The starting design was a minibinder of 69 residues, modelled with two of its helices lying against a DUF4219 domain-containing protein from grapevine, Vitis vinifera.

The target sequence was: MEPHQEGASIGRPPFLTGKNYSHWKVRMQYFLKMQSEKVWNAVEFGWSPPKVLDREGRPTHVIKPKLEWDRGDNEASENNARAMYSIFNAISTDEFRRIATCTSAKEAWDIL

The binder began as: SKAAELRRQGEQMQARFRRDIAELRGQLKAAEERGDSPERIAELKRMIVLAKGNKQMMADFFAGELAKL

Predicted structure:
């Protein structure tokens, strides 16, 4: 059974009020999982730009050019971006400045 | 409409990043005028680069969401 999310704009996440981060994190986790488990996986396990592989299939230190990203690379990047937006949209200006320079949803989540 | 809401959400996020980047640039200018350590100046410059990257990531994300409509 496919989820009925066609045409929906990005939903409104639970807003962080005060400093009750633990309670907010539980509600935010459910919000992200409701979008998809892959969006939540970006928070739980993190994301980083894909890297060029050597002959043995091991990542090098070279970031793969975006034009060379396969479908999985693009999907993982999009899931991270969706998680990041959800977190950014759930917080005050003061909290936003703490995480605006984070490169992954996991990094942002761990700071809060 | 869905498109109008996505555009509004995207523009709100762009505005938040513009304000944050402007503040970081002001902090950098003040640090340079004070003669703060090279390490502090480099930190501020890196923070600006990262914030600009995230601003672009959000722009790309919303462009992708709009293209799906």

From the binder's first helix, Met13 and Phe17 met the target's aromatic Phe88 and Phe96, while Arg16 hydrogen-bonded to the nearby target backbone. From the second helix, Met58, Phe61 and Phe62 gathered around the target's Tyr85, and Glu65 and Lys68 faced its Glu78 and Arg82. All structures, and all judgments of whether binding rose, fell or held, were computed rather than measured.

The first design changed binder phenylalanine 61 to glutamine, which, per the model, probably left affinity about the same. The ring had touched the target's Ile10, Ala81, Arg82 and Tyr85, and glutamine kept only Arg82 and Tyr85. An aromatic side chain therefore seemed dispensable here, but with nothing gained, the starting sequence remained the working design.

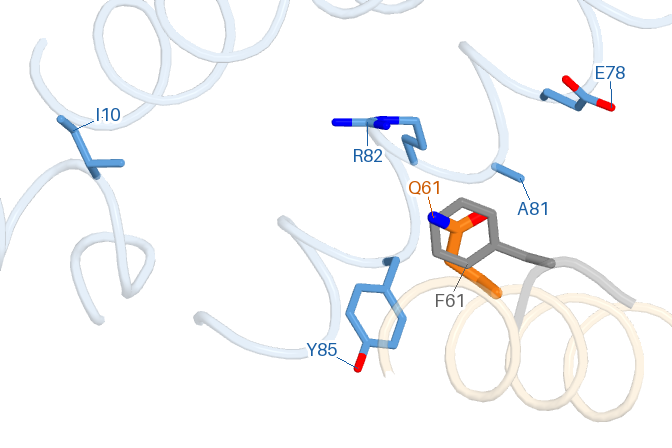
Phenylalanine 61 to glutamine, with the old side chain in gray, the new one in orange, and target residues including Ile10, Arg82 and Tyr85 in blue. Throughout, dashed lines are the polar contacts of just the one model drawn; the text goes by what most predictions agree on, which may be fewer bonds.

Next came methionine 58 to glutamate with phenylalanine 61 to tryptophan, and the predicted direction of binding was steeply downward. This binder could not be placed reliably, so its new contacts were unknown. Met58 had nestled among the target's Ala81, Tyr85 and Phe88, where burying a charge would plausibly be costly, although the bulkier ring at 61 may have contributed.

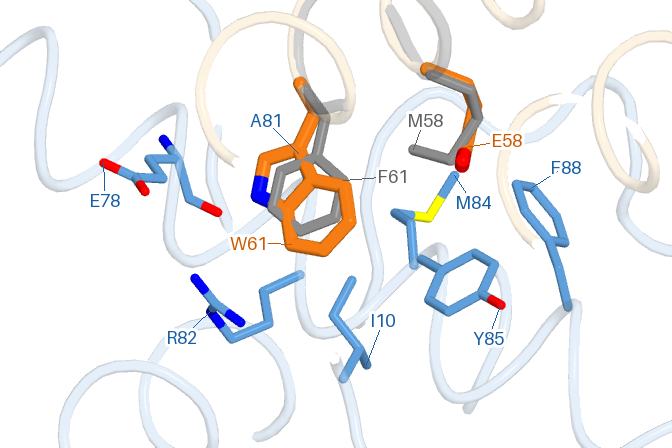
Methionine 58 to glutamate and phenylalanine 61 to tryptophan, laid onto the earlier design's pose beside target Ala81, Arg82, Tyr85 and Phe88.

With glutamine 9 to lysine and arginine 16 to lysine, the binder was predicted to perform worse than the working design. Position 9 only grazed the target either way. Arg16 had hydrogen-bonded to the backbone of target Phe88, Ile91 and Ser92, whereas lysine bonded only to Phe88, still resting against Phe96. Its single amine probably could not match the spread of arginine's guanidinium group, though neither replacement was tested alone.

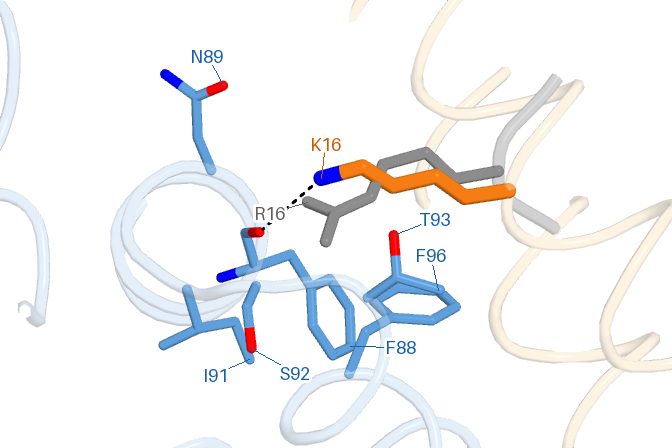
Arginine 16 to lysine, with target Phe88, Ile91, Ser92 and Phe96.

For leucine 50 to phenylalanine, in the second helix, the computed call was that binding fell sharply. Leucine had leaned on Thr101 in a target loop. The ring kept that contact and reached Thr103 too, but farther along the helix, binder Phe61 lost touch with target Ala81. Perhaps the extra bulk disturbed how the helix sat.

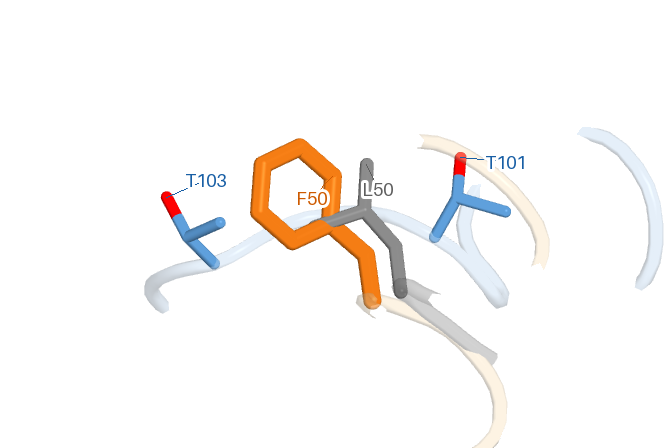
Leucine 50 to phenylalanine, beside target Thr101 and Thr103.

A design combining methionine 47 to lysine and lysine 68 to alanine was expected to bind less avidly than the working design. Position 47 stayed against target Thr101. Alanine at 68, however, gave up the salt bridge to target Glu78 and made no lasting contact. That lost attraction was a plausible cause, though it could not be separated from the new charge at 47.

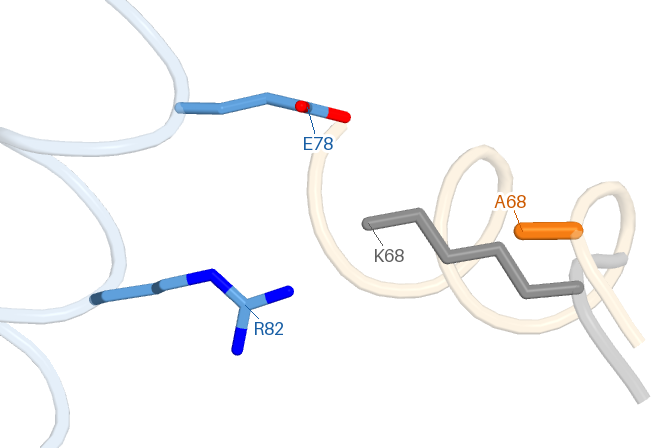
Lysine 68 to alanine, with target Glu78 and Arg82.

The methionine 58 to tyrosine variant was modelled as a far weaker binder. Tyrosine kept methionine's target neighbours, Ala81, Tyr85 and Phe88, and added hydrogen bonds to the backbone of Ala81 and Tyr85. Around it, though, binder Met57 lost target Met84, Phe61 lost Tyr85, and Arg16 lost its bond to Ser92. The site seemed to suit a flexible, nonpolar chain better than a rigid ring with a polar tip.

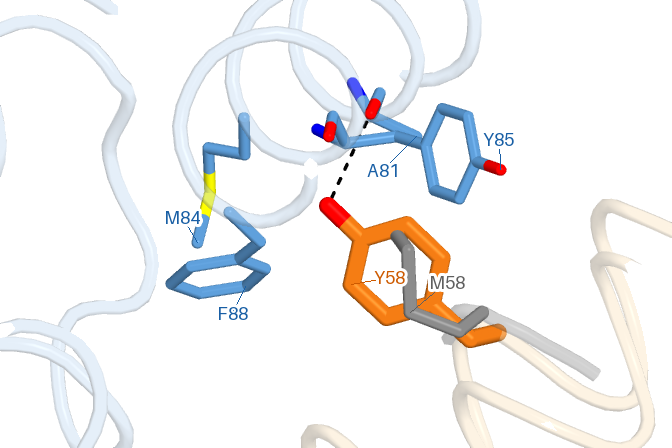
Methionine 58 to tyrosine, among target Ala81, Met84, Tyr85 and Phe88.

Arginine 16 to leucine together with lysine 68 to arginine probably lowered affinity a great deal, according to the model. No trustworthy arrangement of the complex emerged. On chemistry alone, leucine could not supply arginine's hydrogen bonds to the target backbone, while position 68 kept its positive charge. That made position 16 the likelier cause, without proving it.

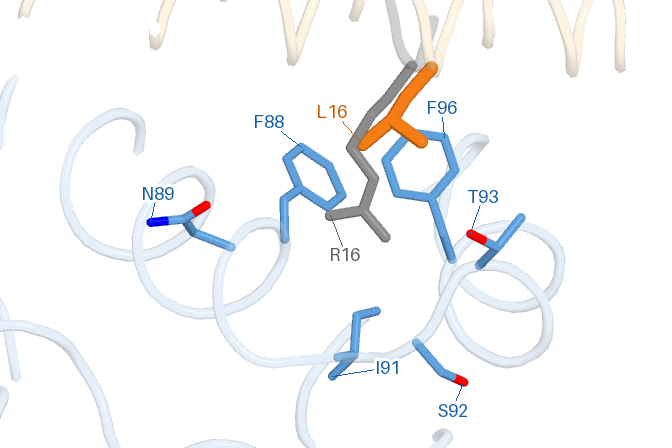
Arginine 16 to leucine, with target Phe88, Ile91, Ser92 and Phe96.

For lysine 2 to arginine with methionine 47 to isoleucine, predicted binding moved downward. Near the binder's amino terminus, Lys2 had touched target Gly7, and arginine found no stable partner. The branched isoleucine still met target Thr101. Elsewhere, binder Gln9 gained target Tyr85 while binder Met57 lost target Ala81. These small shifts did not single out either replacement.

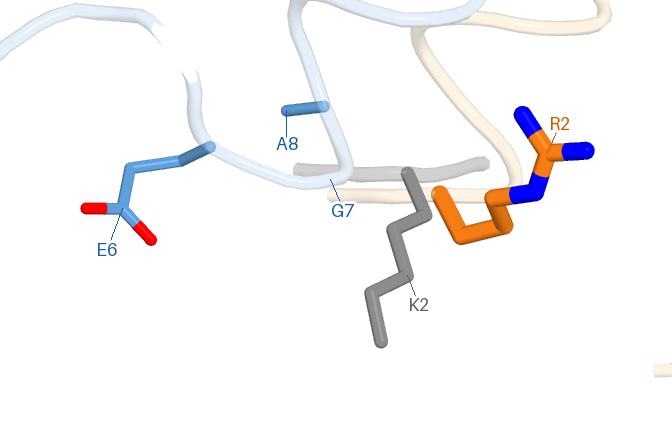
Lysine 2 to arginine, near target Glu6, Gly7 and Ala8.

Against the target, the phenylalanine 17 to tyrosine form performed far worse in the prediction. The ring still sat among target Phe88, Phe96 and Ala100, and it gained a hydrogen bond to the Ala100 backbone, but binder Met58 lost contact with Phe88. A hydroxyl needs room and must shed water to enter a nonpolar site, and the new bond apparently did not repay those costs.

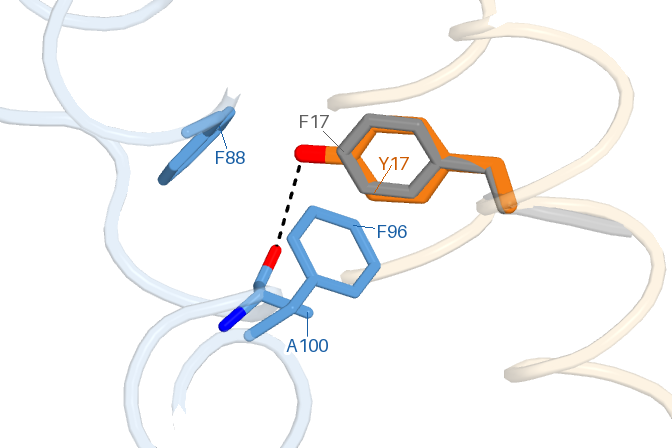
Phenylalanine 17 to tyrosine, among target Phe88, Phe96 and Ala100.

The call for methionine 13 to phenylalanine with phenylalanine 62 to methionine was a large drop in predicted binding. At 13, the ring kept target Tyr85 and Phe88 but traded Phe96 for the polar Asn89. At 62, methionine still touched Tyr85. Both positions remained hydrophobic, which suggested that shape mattered at one or both.

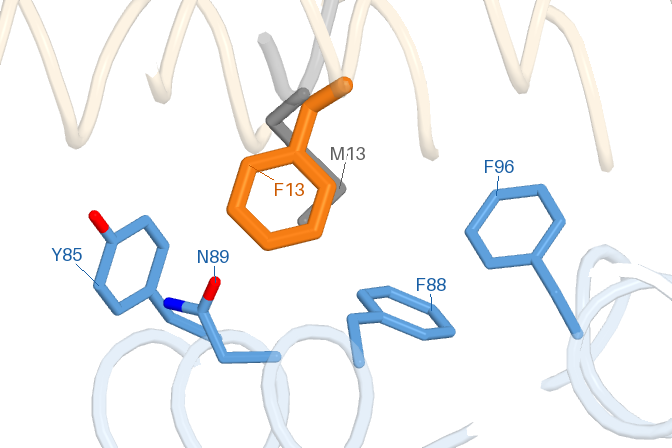
Methionine 13 to phenylalanine, with target Tyr85, Phe88, Asn89 and Phe96.

With leucine 50 to aspartate and lysine 68 to asparagine, the binder was expected to hold the target less tightly. Aspartate stayed against target Thr101, putting a charge where a nonpolar chain had been, and asparagine lost the salt bridge to target Glu78. Either could have accounted for the decline.

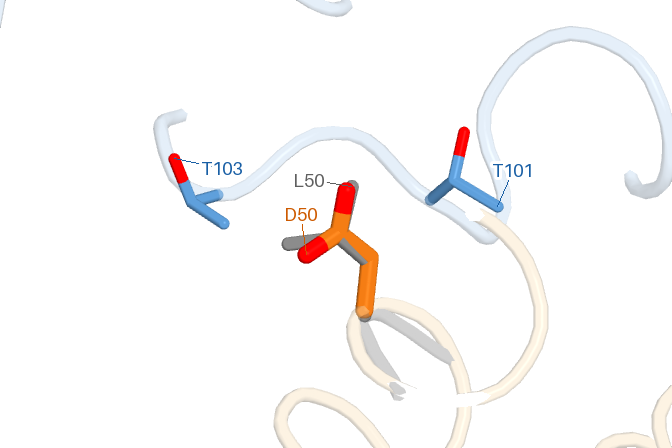
Leucine 50 to aspartate, beside target Thr101 and Thr103.

Lysine 68 to tyrosine, made alone, gave a weaker predicted binder than the working design. Tyrosine made no persistent contact, so both the attraction to target Glu78 and the repulsion from target Arg82 disappeared. The attraction appeared to be worth more, in keeping with the designs carrying alanine or asparagine here.

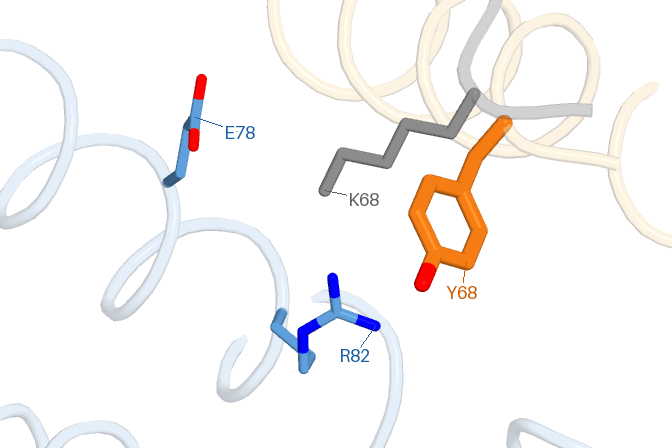
Lysine 68 to tyrosine, with target Glu78 and Arg82.

Per the model, glutamate 65 to leucine probably boosted affinity by a large margin. Glutamate had formed a salt bridge with target Arg82, but it also lay close to the negative Glu78. Leucine only brushed those residues, and binder Lys68 no longer sat close to the positive Arg82. Relief of repulsion seemed a better explanation than new packing, perhaps helped by leucine's preference for helices. This became the working design.

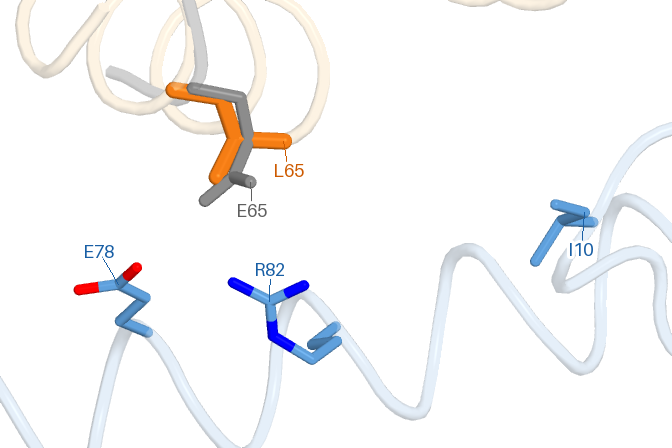
Glutamate 65 to leucine, with target Ile10, Glu78 and Arg82.

On that background came aspartate 20 to phenylalanine and methionine 47 to glutamine, and the predicted direction was upward. Asp20, which had paired with target Arg97 at the start, by now only rested against Phe96. Phenylalanine spread across target Phe96, Arg97, Ala100 and Thr101, while Gln47 preserved the contact with Thr101. The ring's broader coverage offered a likely reason, although its effect was not isolated. Both replacements joined Leu65 in the working design.

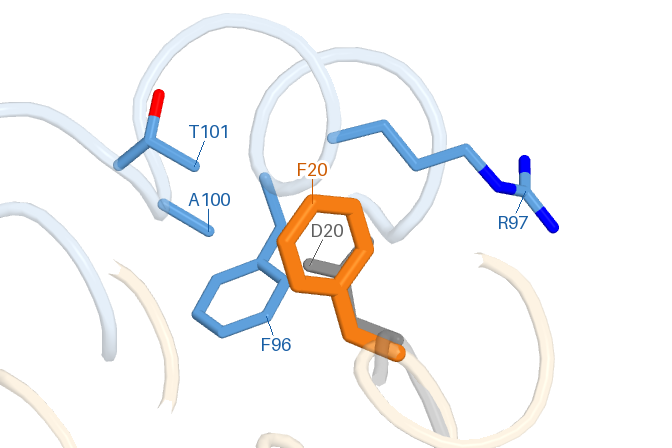
Aspartate 20 to phenylalanine, with target Phe96, Arg97, Ala100 and Thr101.

The form carrying phenylalanine 17 to tyrosine and leucine 65 to phenylalanine was computed to perform far worse than this working design. Tyr17 again bonded to the backbone of target Ala100, and this time it lost Phe88. Leu65 had settled against target Ile10, whereas phenylalanine lay against Arg82. The binder also lost hydrogen bonds to target Ile10 and Ser92. Given its earlier showing alone, Tyr17 could have explained the fall, leaving the effect of Phe65 uncertain.

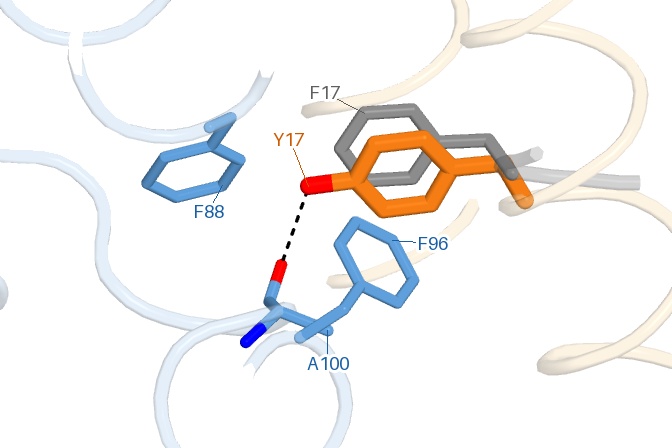
Phenylalanine 17 to tyrosine, beside target Phe88, Phe96 and Ala100.

For phenylalanine 61 to tyrosine, the call was that predicted binding stayed roughly flat. Tyrosine held on to target Ala81, Arg82 and Tyr85 but let go of Ile10 and Glu78, and other binder contacts with target Ser9 and Ile10 slipped away. As with glutamine, this position seemed to tolerate a polar group. The working design kept Phe61.

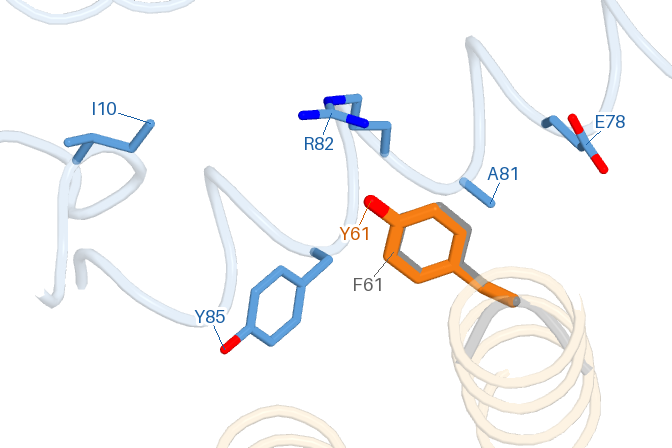
Phenylalanine 61 to tyrosine, with target Ile10, Glu78, Ala81, Arg82 and Tyr85.

The design with lysine 2 to aspartate and leucine 65 to tyrosine was expected to bind less avidly than the working design. Position 2 made only glancing contact before and after. Tyr65 lay along the target loop at Ala8, Ser9 and Ile10 and hydrogen-bonded to its backbone, but binder Leu6, Gln9 and Phe62 lost their own contacts with that loop. Tyrosine may have displaced more than it supplied, though the charge reversal at 2 could also have mattered.

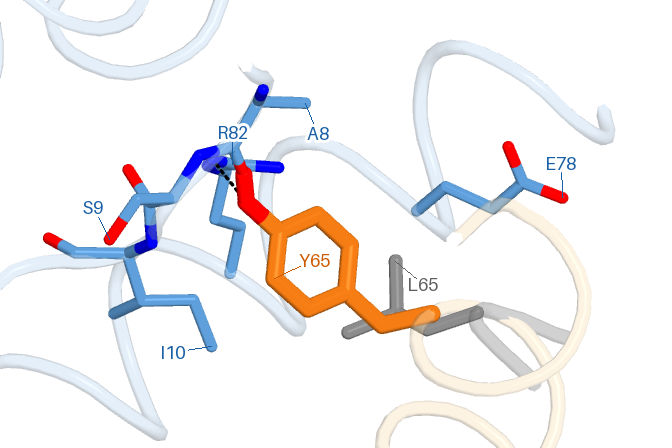
Leucine 65 to tyrosine, with target Ala8, Ser9, Ile10, Glu78 and Arg82.

The best design overall thus carried glutamate 65 to leucine, aspartate 20 to phenylalanine and methionine 47 to glutamine. It was predicted to bind far better than the starting design, with a confidently modelled interface.

Its sequence was: SKAAELRRQGEQMQARFRRFIAELRGQLKAAEERGDSPERIAELKRQIVLAKGNKQMMADFFAGLLAKL

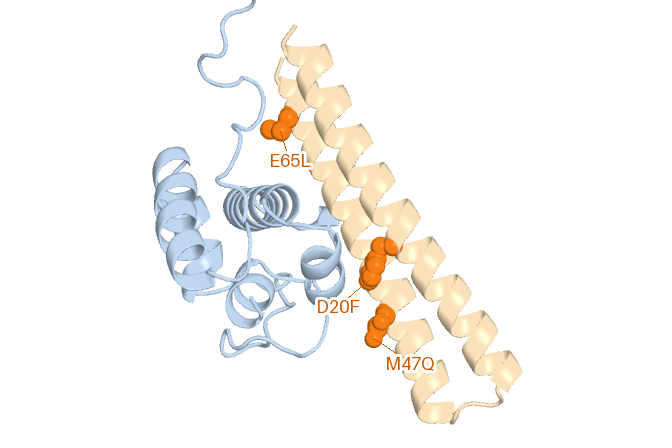
The whole final complex, with the target in pale blue, the binder in pale orange, and side chains that differ from the start as orange spheres.

Taken together, the predictions favored a closely fitted nonpolar core, with binder Met13, Phe17 and Met58 covering the target's Tyr85, Phe88 and Phe96. Phenylalanine at 20, accompanied by glutamine at 47, extended that core toward target Thr101, where leucine was the preferred residue at binder position 50. Among polar contacts, they favored arginine at 16 for the target backbone and lysine at 68 for target Glu78, with uncharged leucine nearby at 65. Position 61 was forgiving. Binder Asn54 bonded to the target backbone, and Glu23 and Asp60 paired with target Arg97 and Lys66, but those positions were never varied.

The clearest things to avoid were a hydroxyl on the ring at 17, tyrosine at 58, phenylalanine at 50, a negative charge at 65 and loss of the positive charge at 68. On this target, designs that added a hydrogen bond while giving up existing contacts were repeatedly predicted to bind more weakly.